# A nanobody against ferrous iron transport protein A

## The starting interface

We began with a 115-residue nanobody set against ferrous iron transport protein A from Flavobacterium.

Target: MSEYNASILKKGQSAQITDINIDEIPLKLIEMGCLPGNDIELIQIAPMGDPLFFNVNDSKVAIRKKTASAIYINQESIK

Starting binder: QVQLQESGGGLVQAGGSLRLSCAVSGIIFSLSMLYWYRQAPGKQRELVAIISRSGSTLYADSAKGRFTISRDNTKNTVYLQMDNLKPEDTAVYYCNAQYNLVRYWGQGTQVTVSS

Folding the sequences together gives this model.
């Protein structure tokens, strides 16, 4: 299991999702496109550092850091 | 080449049950995430159920309590048990497998629930 996940992205970075922990991610995020093979981009961090605002499949979504840690990414795809 | 073949669809009266099967070849089934989707006429394809490589499951609200996804890694087959079927469950049901970041789709099987 990769230790690289969406919570480690910096503002403006994107990466390809490789896996998700469906025990820790709500179905709503999967329906919005948090699925292996799709890109996820960190747009902004809330002033208190949580939640994180992502762009996934042309949808903007606020995801708490703990939940973002269940969305695994390919480290080599970070750009 | 990867093949996903759905079966088990058909015509059933409301309140009835169907079990869909999807036989998968050409990928390592035990390393795949498996999904069931459906698409009703004039509607967008929607997710019904997910089963992870470890067997954890997740269901759409429309399916909770009535549908059960399961997998048999010895038969390379994922199942959708559909109980207490309603006319609004009428749709083409699609099997989908995710392996090595690639998603593979079956051709679909028709489920028709009459009132």
């Amino acid at each position: 299991m990769s230790e690289y996940n969406a919570s480690i992205l910096k503002k403006g970075q994107s990466a390809q999702i490789t896996d998700i922990n469906i025990d820790e991610i709500p179905l709503k995020l999967i329906e919005m496109g948090c699925l292996p093979g799709n890109d996820i981009e960190l747009i902004q961090i809330a002033p208190m550092g949580d939640p994180l605002f992502f762009n996934v499949n042309d949808s903007k979504v606020a995801i708490r850091k703990k939940t973002a840690s269940a969305i695994y990414i390919n480290q080599e795809s970070i750009k | 080449q990867v093949q996903l073949q759905e079966s088990g669809g058909g015509l059933v009266q409301a309140g009835g049950s169907l079990r869909l099967s999807c036989a998968v070849s050409g990928i390592i089934f035990s390393l795949s995430m498996l999904y069931w989707y459906r698409q009703a006429p004039g509607k967008q394809r929607e997710l019904v159920a997910i089963i992870s490589r470890s067997g954890s499951t997740l269901y759409a609200d429309s399916a909770k309590g009535r549908f059960t996804i399961s997998r048999d890694n010895t038969k390379n087959t994922v199942y959708l048990q559909m109980d207490n079927l309603k006319p609004e469950d009428t749709a083409v049901y699609y099997c989908n497998a995710q392996y090595n970041l690639v998603r593979y789709w079956g051709q679909g099987t028709q489920v028709t629930v009459s009132s």

Every structure and binding effect here was predicted by computation, with no experimental measurements. Numbering is sequential along each chain, not by an antibody scheme.

The binder's Leu47, Ile50, Ser52, Ser56 and Leu58 covered a hydrophobic patch formed by the target's Ile22, Leu27 and Ile30. Nearby, its Arg53 paired with target Asp19. CDR1 rested on target Ile20 and Leu35, and CDR3 on target Thr18 and Pro36. Each variant was compared with its parent, the best design up to that point.

## Around the target's Pro36 and Asp19

The first change was Q98V, in CDR3, where the glutamine lay against target Pro36. As far as binding goes, it was predicted to be detrimental. The variant could not be placed reliably on the target. Perhaps this position needed a polar group, which valine lacks.

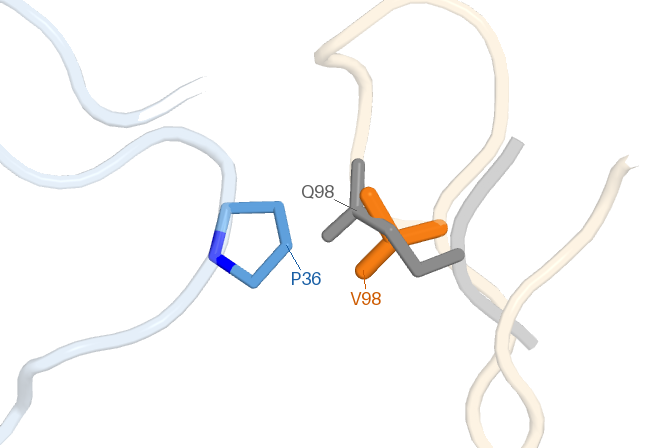
Q98V beside target Pro36, with the old side chain in gray, the new one in orange and target residues in blue. Each close-up shows one of several predicted models, with close polar atoms joined by dashes; some don't hold up in repeat predictions, and the text doesn't count them.

Next came S52D+S56T+L101Y. Both serines touched target Ile22, Ser56 also hydrogen-bonded to target Asp23, and Leu101 rested on target Thr18. The prediction classed this variant as affinity-reducing, and its position was uncertain. An aspartate near an acidic edge could be repelled, but these changes cannot be separated.

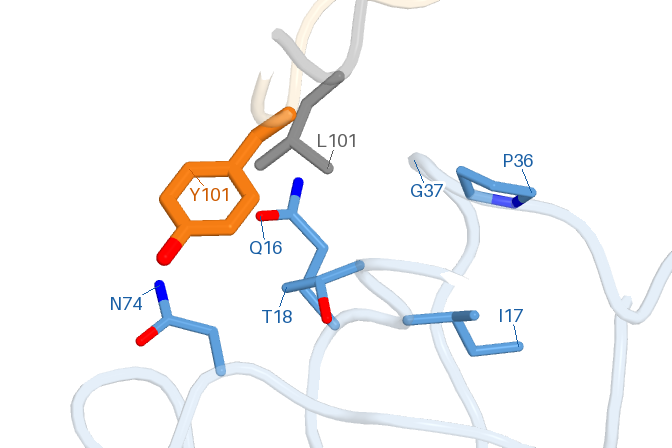
L101Y with target Gln16, Thr18, Pro36 and Gly37.

Y35R replaced the CDR1 tyrosine lying on target Leu35. Predicted binding strength was far lower than the parent's, and no dependable complex emerged. A charge was probably a poor partner for that leucine.

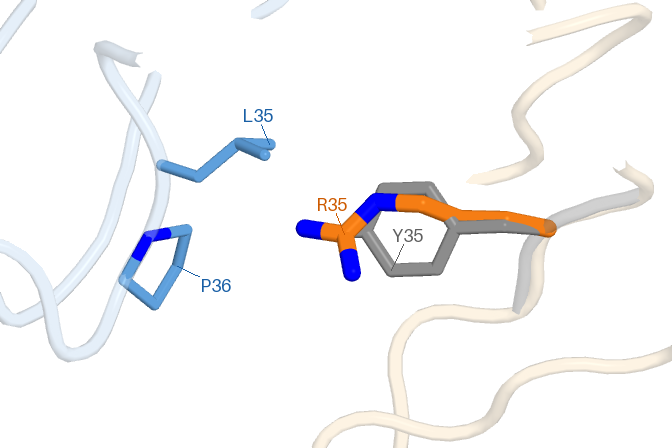
Y35R near target Leu35 and Pro36, with the variant laid onto the parent's pose.

R53K altered the CDR2 arginine that formed a salt bridge with target Asp19. With it in place, the binder was predicted to roughly match the parent, which we kept. Lysine made the same bridge, and binder Leu101 picked up target Pro36. Either positive side chain seemed to serve.

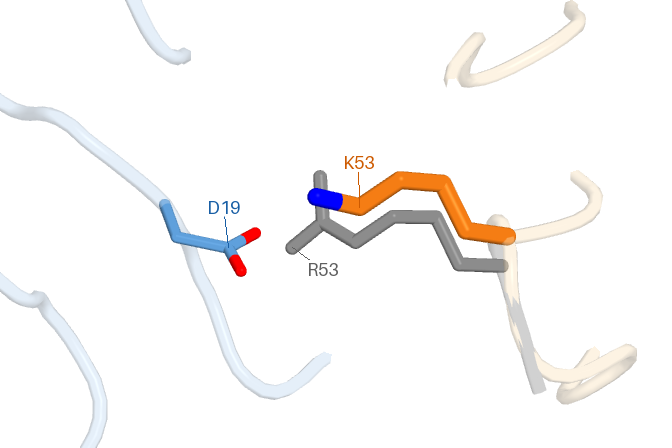
R53K beside target Asp19.

## The hydrophobic surface and its borders

Y35Q+R53Q+L58P changed the residues touching target Leu35, Asp19, and Ile22 and Leu27, respectively. This variant was expected to bind far less tightly than the parent, and its placement was unresolved. It removed a ring and a charge while putting proline into a strand, and any of these could have mattered.

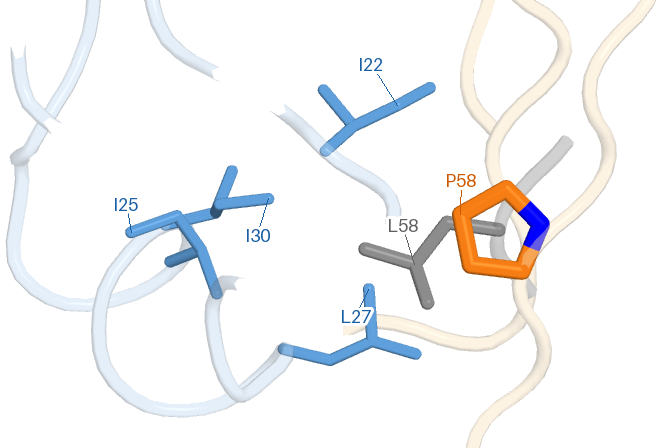
L58P with target Ile22, Ile25, Leu27 and Ile30.

M33V replaced the CDR1 methionine that reached target Ile20. The modelled interaction was severely undermined, leaving no trustworthy arrangement. Valine is also hydrophobic, so its shorter, branched shape was the likelier problem.

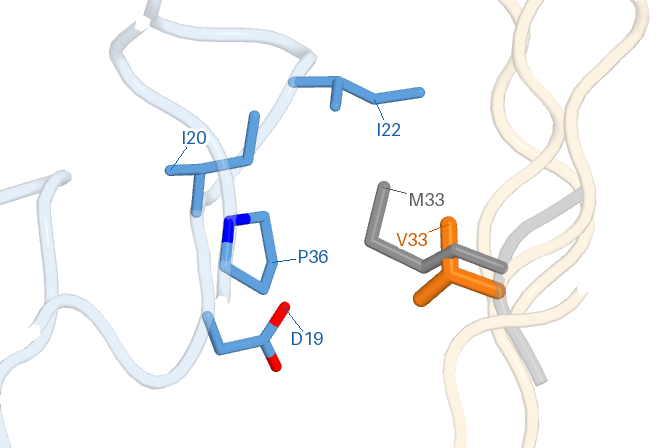
M33V among target Asp19, Ile20, Ile22 and Pro36.

I50A trimmed the CDR2 isoleucine sitting on target Ile30. For predicted binding, this was detrimental. The binding mode became uncertain, and alanine may have left a gap over the hydrophobic patch.

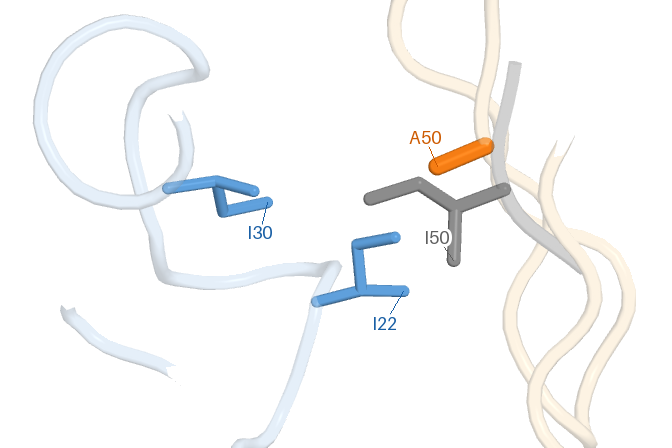
I50A facing target Ile22 and Ile30.

R103L changed a CDR3 arginine that only grazed target Leu35. It was computed to be strongly affinity-reducing, with no settled position on the target. So faint a contact does not explain the loss, though the site may have needed a polar side chain.

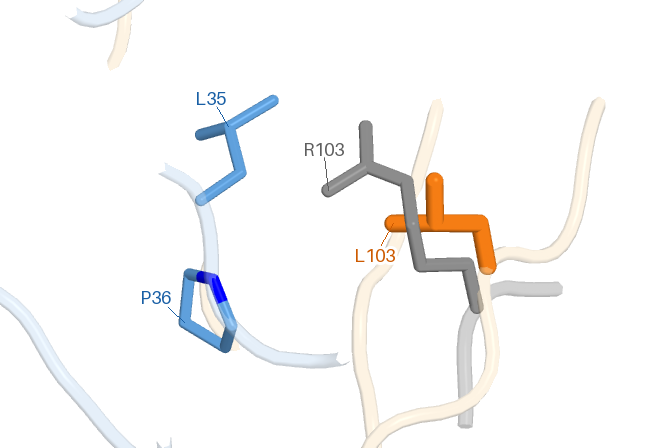
R103L near target Leu35 and Pro36.

In R53H+Y59W+Q98Y, the original residues bridged to target Asp19, brushed target Leu27 and lay on target Pro36, respectively. Binding strength was predicted to fall far below the parent's. Without a credible complex, we could not distinguish the loss of a dependable charge from crowding by larger rings.

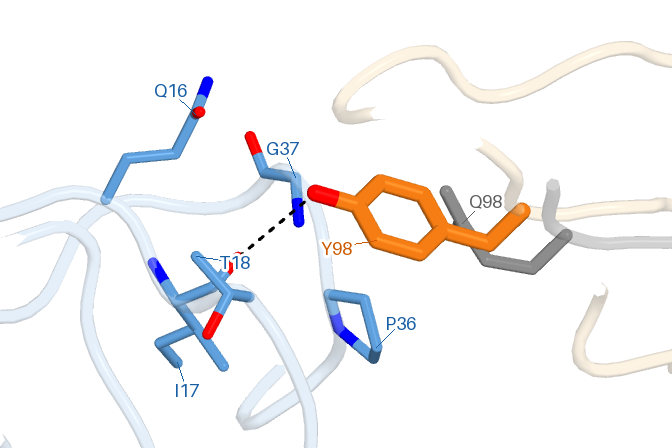
Q98Y with target Thr18, Pro36 and Gly37.

## Along the target's loops

L58Q changed the CDR2 leucine that covered target Ile22 and Leu27. With it, the binder was predicted to outbind the parent, and this variant became the new parent. Gln58 still touched Leu27 and now hydrogen-bonded to the target backbone at Ile22 and Ile25. Binder Leu47, Ile50 and Leu101 also gained contacts with target Glu31, Leu27 and Pro36, respectively. Glutamine probably suited this spot because its stem could pack while its amide satisfied exposed backbone groups.

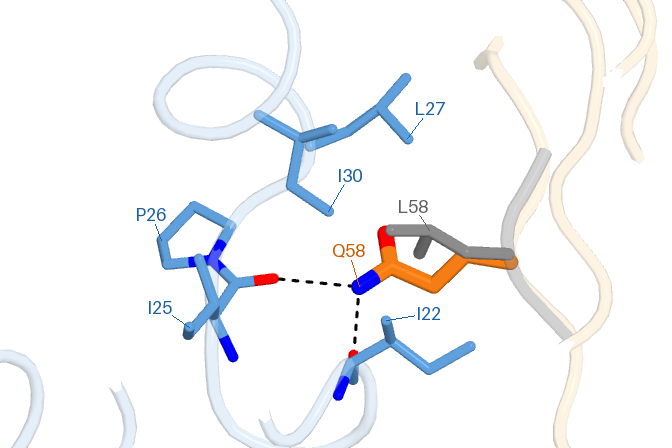
L58Q beside target Ile22, Ile25, Pro26, Leu27 and Ile30.

Q98N shortened the glutamine on target Pro36 by one carbon. The variant was expected to bind far more tightly than the parent, and we carried it forward. Asn98 stayed on Pro36, while binder Arg103 gained a hydrogen bond to that proline's backbone and binder Leu47 gained a backbone hydrogen bond to target Glu31. There were apparent costs: binder Ser52 left target Ile22, and binder Glu46 approached the like-charged Glu31. A shorter but still polar side chain may have let the surfaces settle together better.

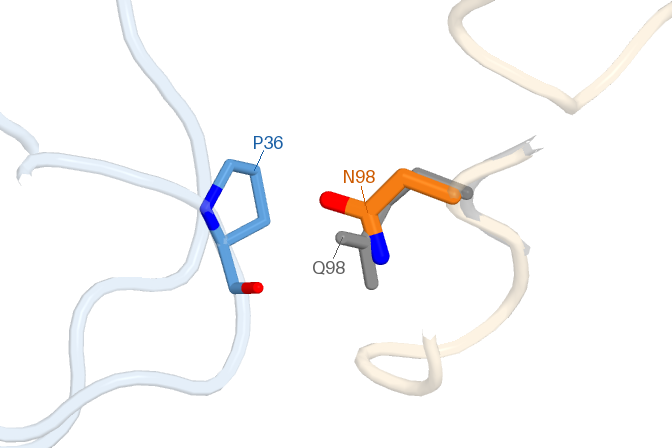
Q98N against target Pro36.

I50M replaced the isoleucine that by now touched target Ile22 and Ile30. In the prediction, the interaction was undermined. Yet methionine kept both contacts and added target Leu27, and binder Ser52 returned to Ile22. The contacts alone do not explain this; isoleucine's firmer, branched shape may simply have fitted better.

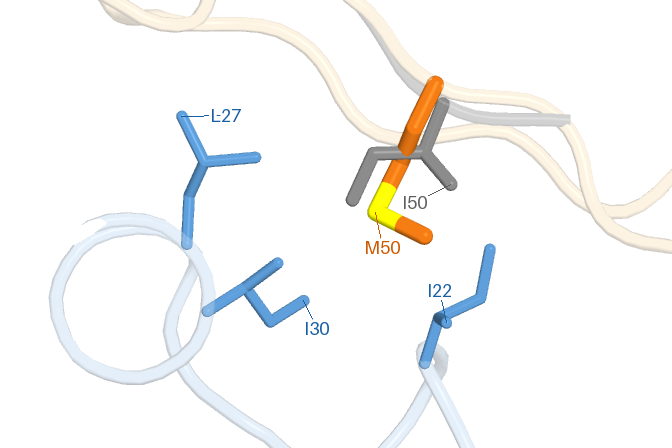
I50M among target Ile22, Leu27 and Ile30.

## The acidic edge and the CDR3 side

Y35L+S56R+R103Q came next. Tyr35 lay on target Leu35, Ser56 touched target Ile22, and Arg103 hydrogen-bonded to target Asn38 and the Pro36 backbone. For predicted binding the combination was beneficial, and it became the parent.

The binder's new Leu35 kept the contact with the target's Leu35, and Arg56 stayed on Ile22 while forming a salt bridge with target Asp23. Gln103 only skimmed target Leu35 and Asn38, but binder Asn98 now bonded to the Pro36 backbone, and binder Ser52 regained Ile22. The new bridge was a plausible contributor, though no change was tested alone.

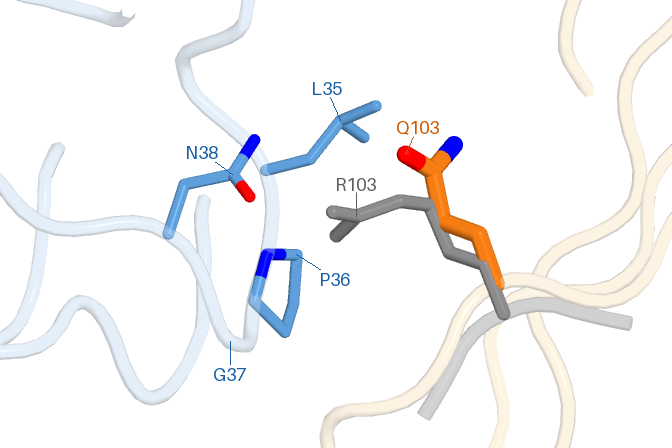
R103Q with target Leu35, Pro36, Gly37 and Asn38.

In R56A+T57F+L101H, the arginine touched target Ile22 and Asp23, the threonine grazed Ile22, and the leucine lay on target Pro36 and Gly37. The prediction classed this variant as affinity-reducing. Ala56 kept Ile22 but lost the bridge, Phe57 made only glancing contacts, and His101 added target Thr18. Losing the charge pair may have contributed, although the other changes could share responsibility.

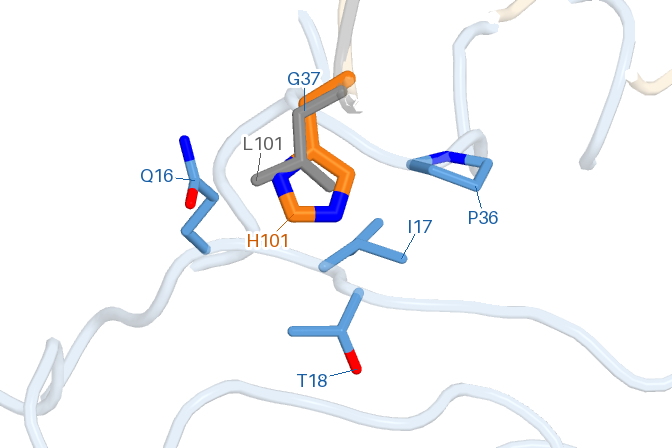
L101H with target Thr18, Pro36 and Gly37.

S52R enlarged the serine resting on target Ile22. Predicted binding strength was far lower than the parent's. Arg52 kept Ile22, bridged to target Asp19 and bonded to the target's Ile20 backbone, while binder Ile50 and Gln58 gained some packing. However, binder Arg53 lost Asp19, Met33 lost Ile20 and Arg56 lost Ile22. The long side chain seemed to win its contacts by displacing its neighbors.

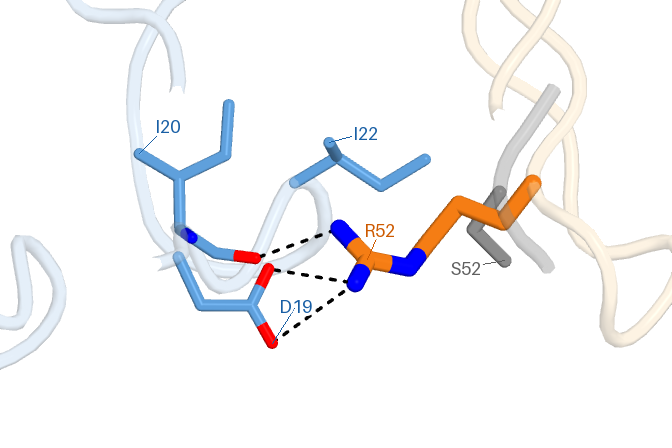
S52R among target Asp19, Ile20 and Ile22.

## Across the binding face

M33Y+I50W+Q58V replaced the methionine on target Ile20 and Pro36, the isoleucine on target Ile22 and Ile30, and the glutamine bonded to the target backbone at Ile22, Ile25 and Leu27. With these in place, the binder was predicted to underperform the parent by a wide margin, and it could not be positioned reliably. The rings may have crowded the interface, and valine's side chain cannot hydrogen-bond, but neither effect was isolated.

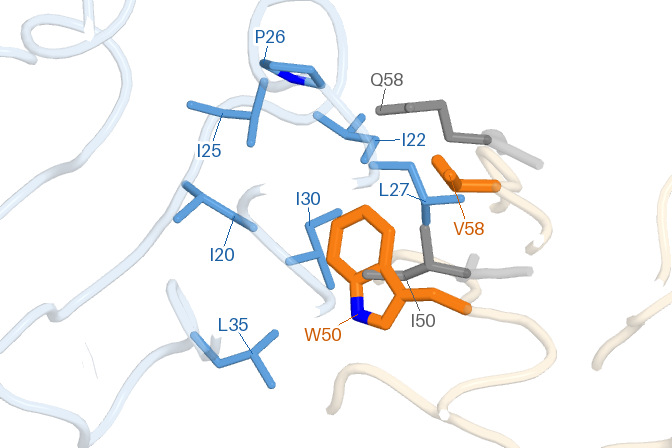
Q58V and I50W with target Ile20, Ile22, Ile25, Leu27 and Ile30.

T57L+Y59W+N98I changed two residues that just brushed target Ile22 and Leu27, along with the asparagine bonded to the target's Pro36 backbone. The variant was expected to bind far less tightly than the parent. Leu57 and Trp59 remained marginal, while Ile98 lay on target Leu35 and Pro36 without the hydrogen bond. That loss fitted the earlier Q98V result, though the accompanying changes left the cause open.

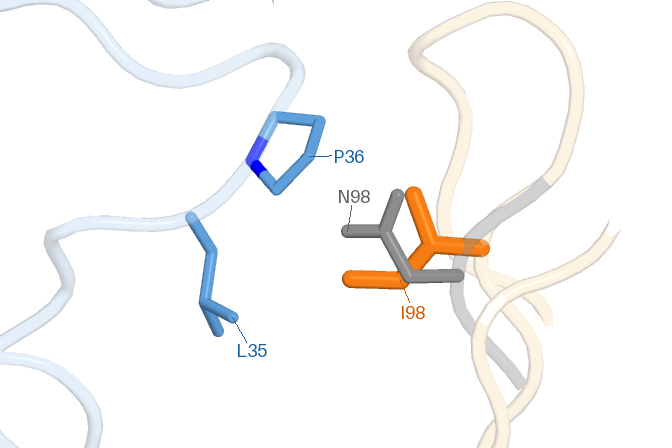
N98I beside target Leu35 and Pro36.

## What the target wants

The best design overall carried Y35L+S56R+L58Q+Q98N+R103Q. It was predicted to bind far better than the start, with a confidently modelled interface.

Final binder: QVQLQESGGGLVQAGGSLRLSCAVSGIIFSLSMLLWYRQAPGKQRELVAIISRSGRTQYADSAKGRFTISRDNTKNTVYLQMDNLKPEDTAVYYCNANYNLVQYWGQGTQVTVSS

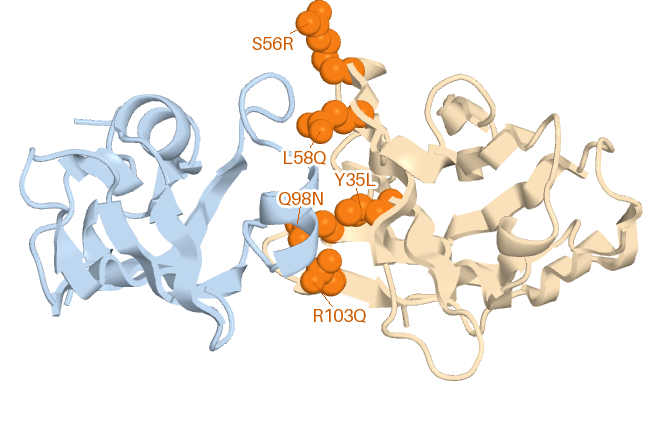
The final complex, with the target pale blue, the binder pale orange and side chains that differ from the start as orange spheres.

The predictions favored a hydrophobic center of well-fitted side chains: binder Leu47 and Ile50 over the target's Ile22, Leu27 and Ile30, Met33 on target Ile20, and leucine or tyrosine at binder position 35 against target Leu35.

Around that center, they favored amides that could reach the target's backbone, with the clearest support for Gln58 along the Ile22 to Leu27 stretch and Asn98 at Pro36, beside the binder's Leu101. At the acidic edge, they favored arginine or lysine at binder position 53 for target Asp19 and, less certainly, arginine at 56 for target Asp23.

They argued against shrinking binder positions 33 or 50, putting methionine at 50, placing arginine at 35 or 52, and making 98 or 103 hydrophobic. Extra contacts alone did not ensure better predicted binding, particularly when they displaced those already there.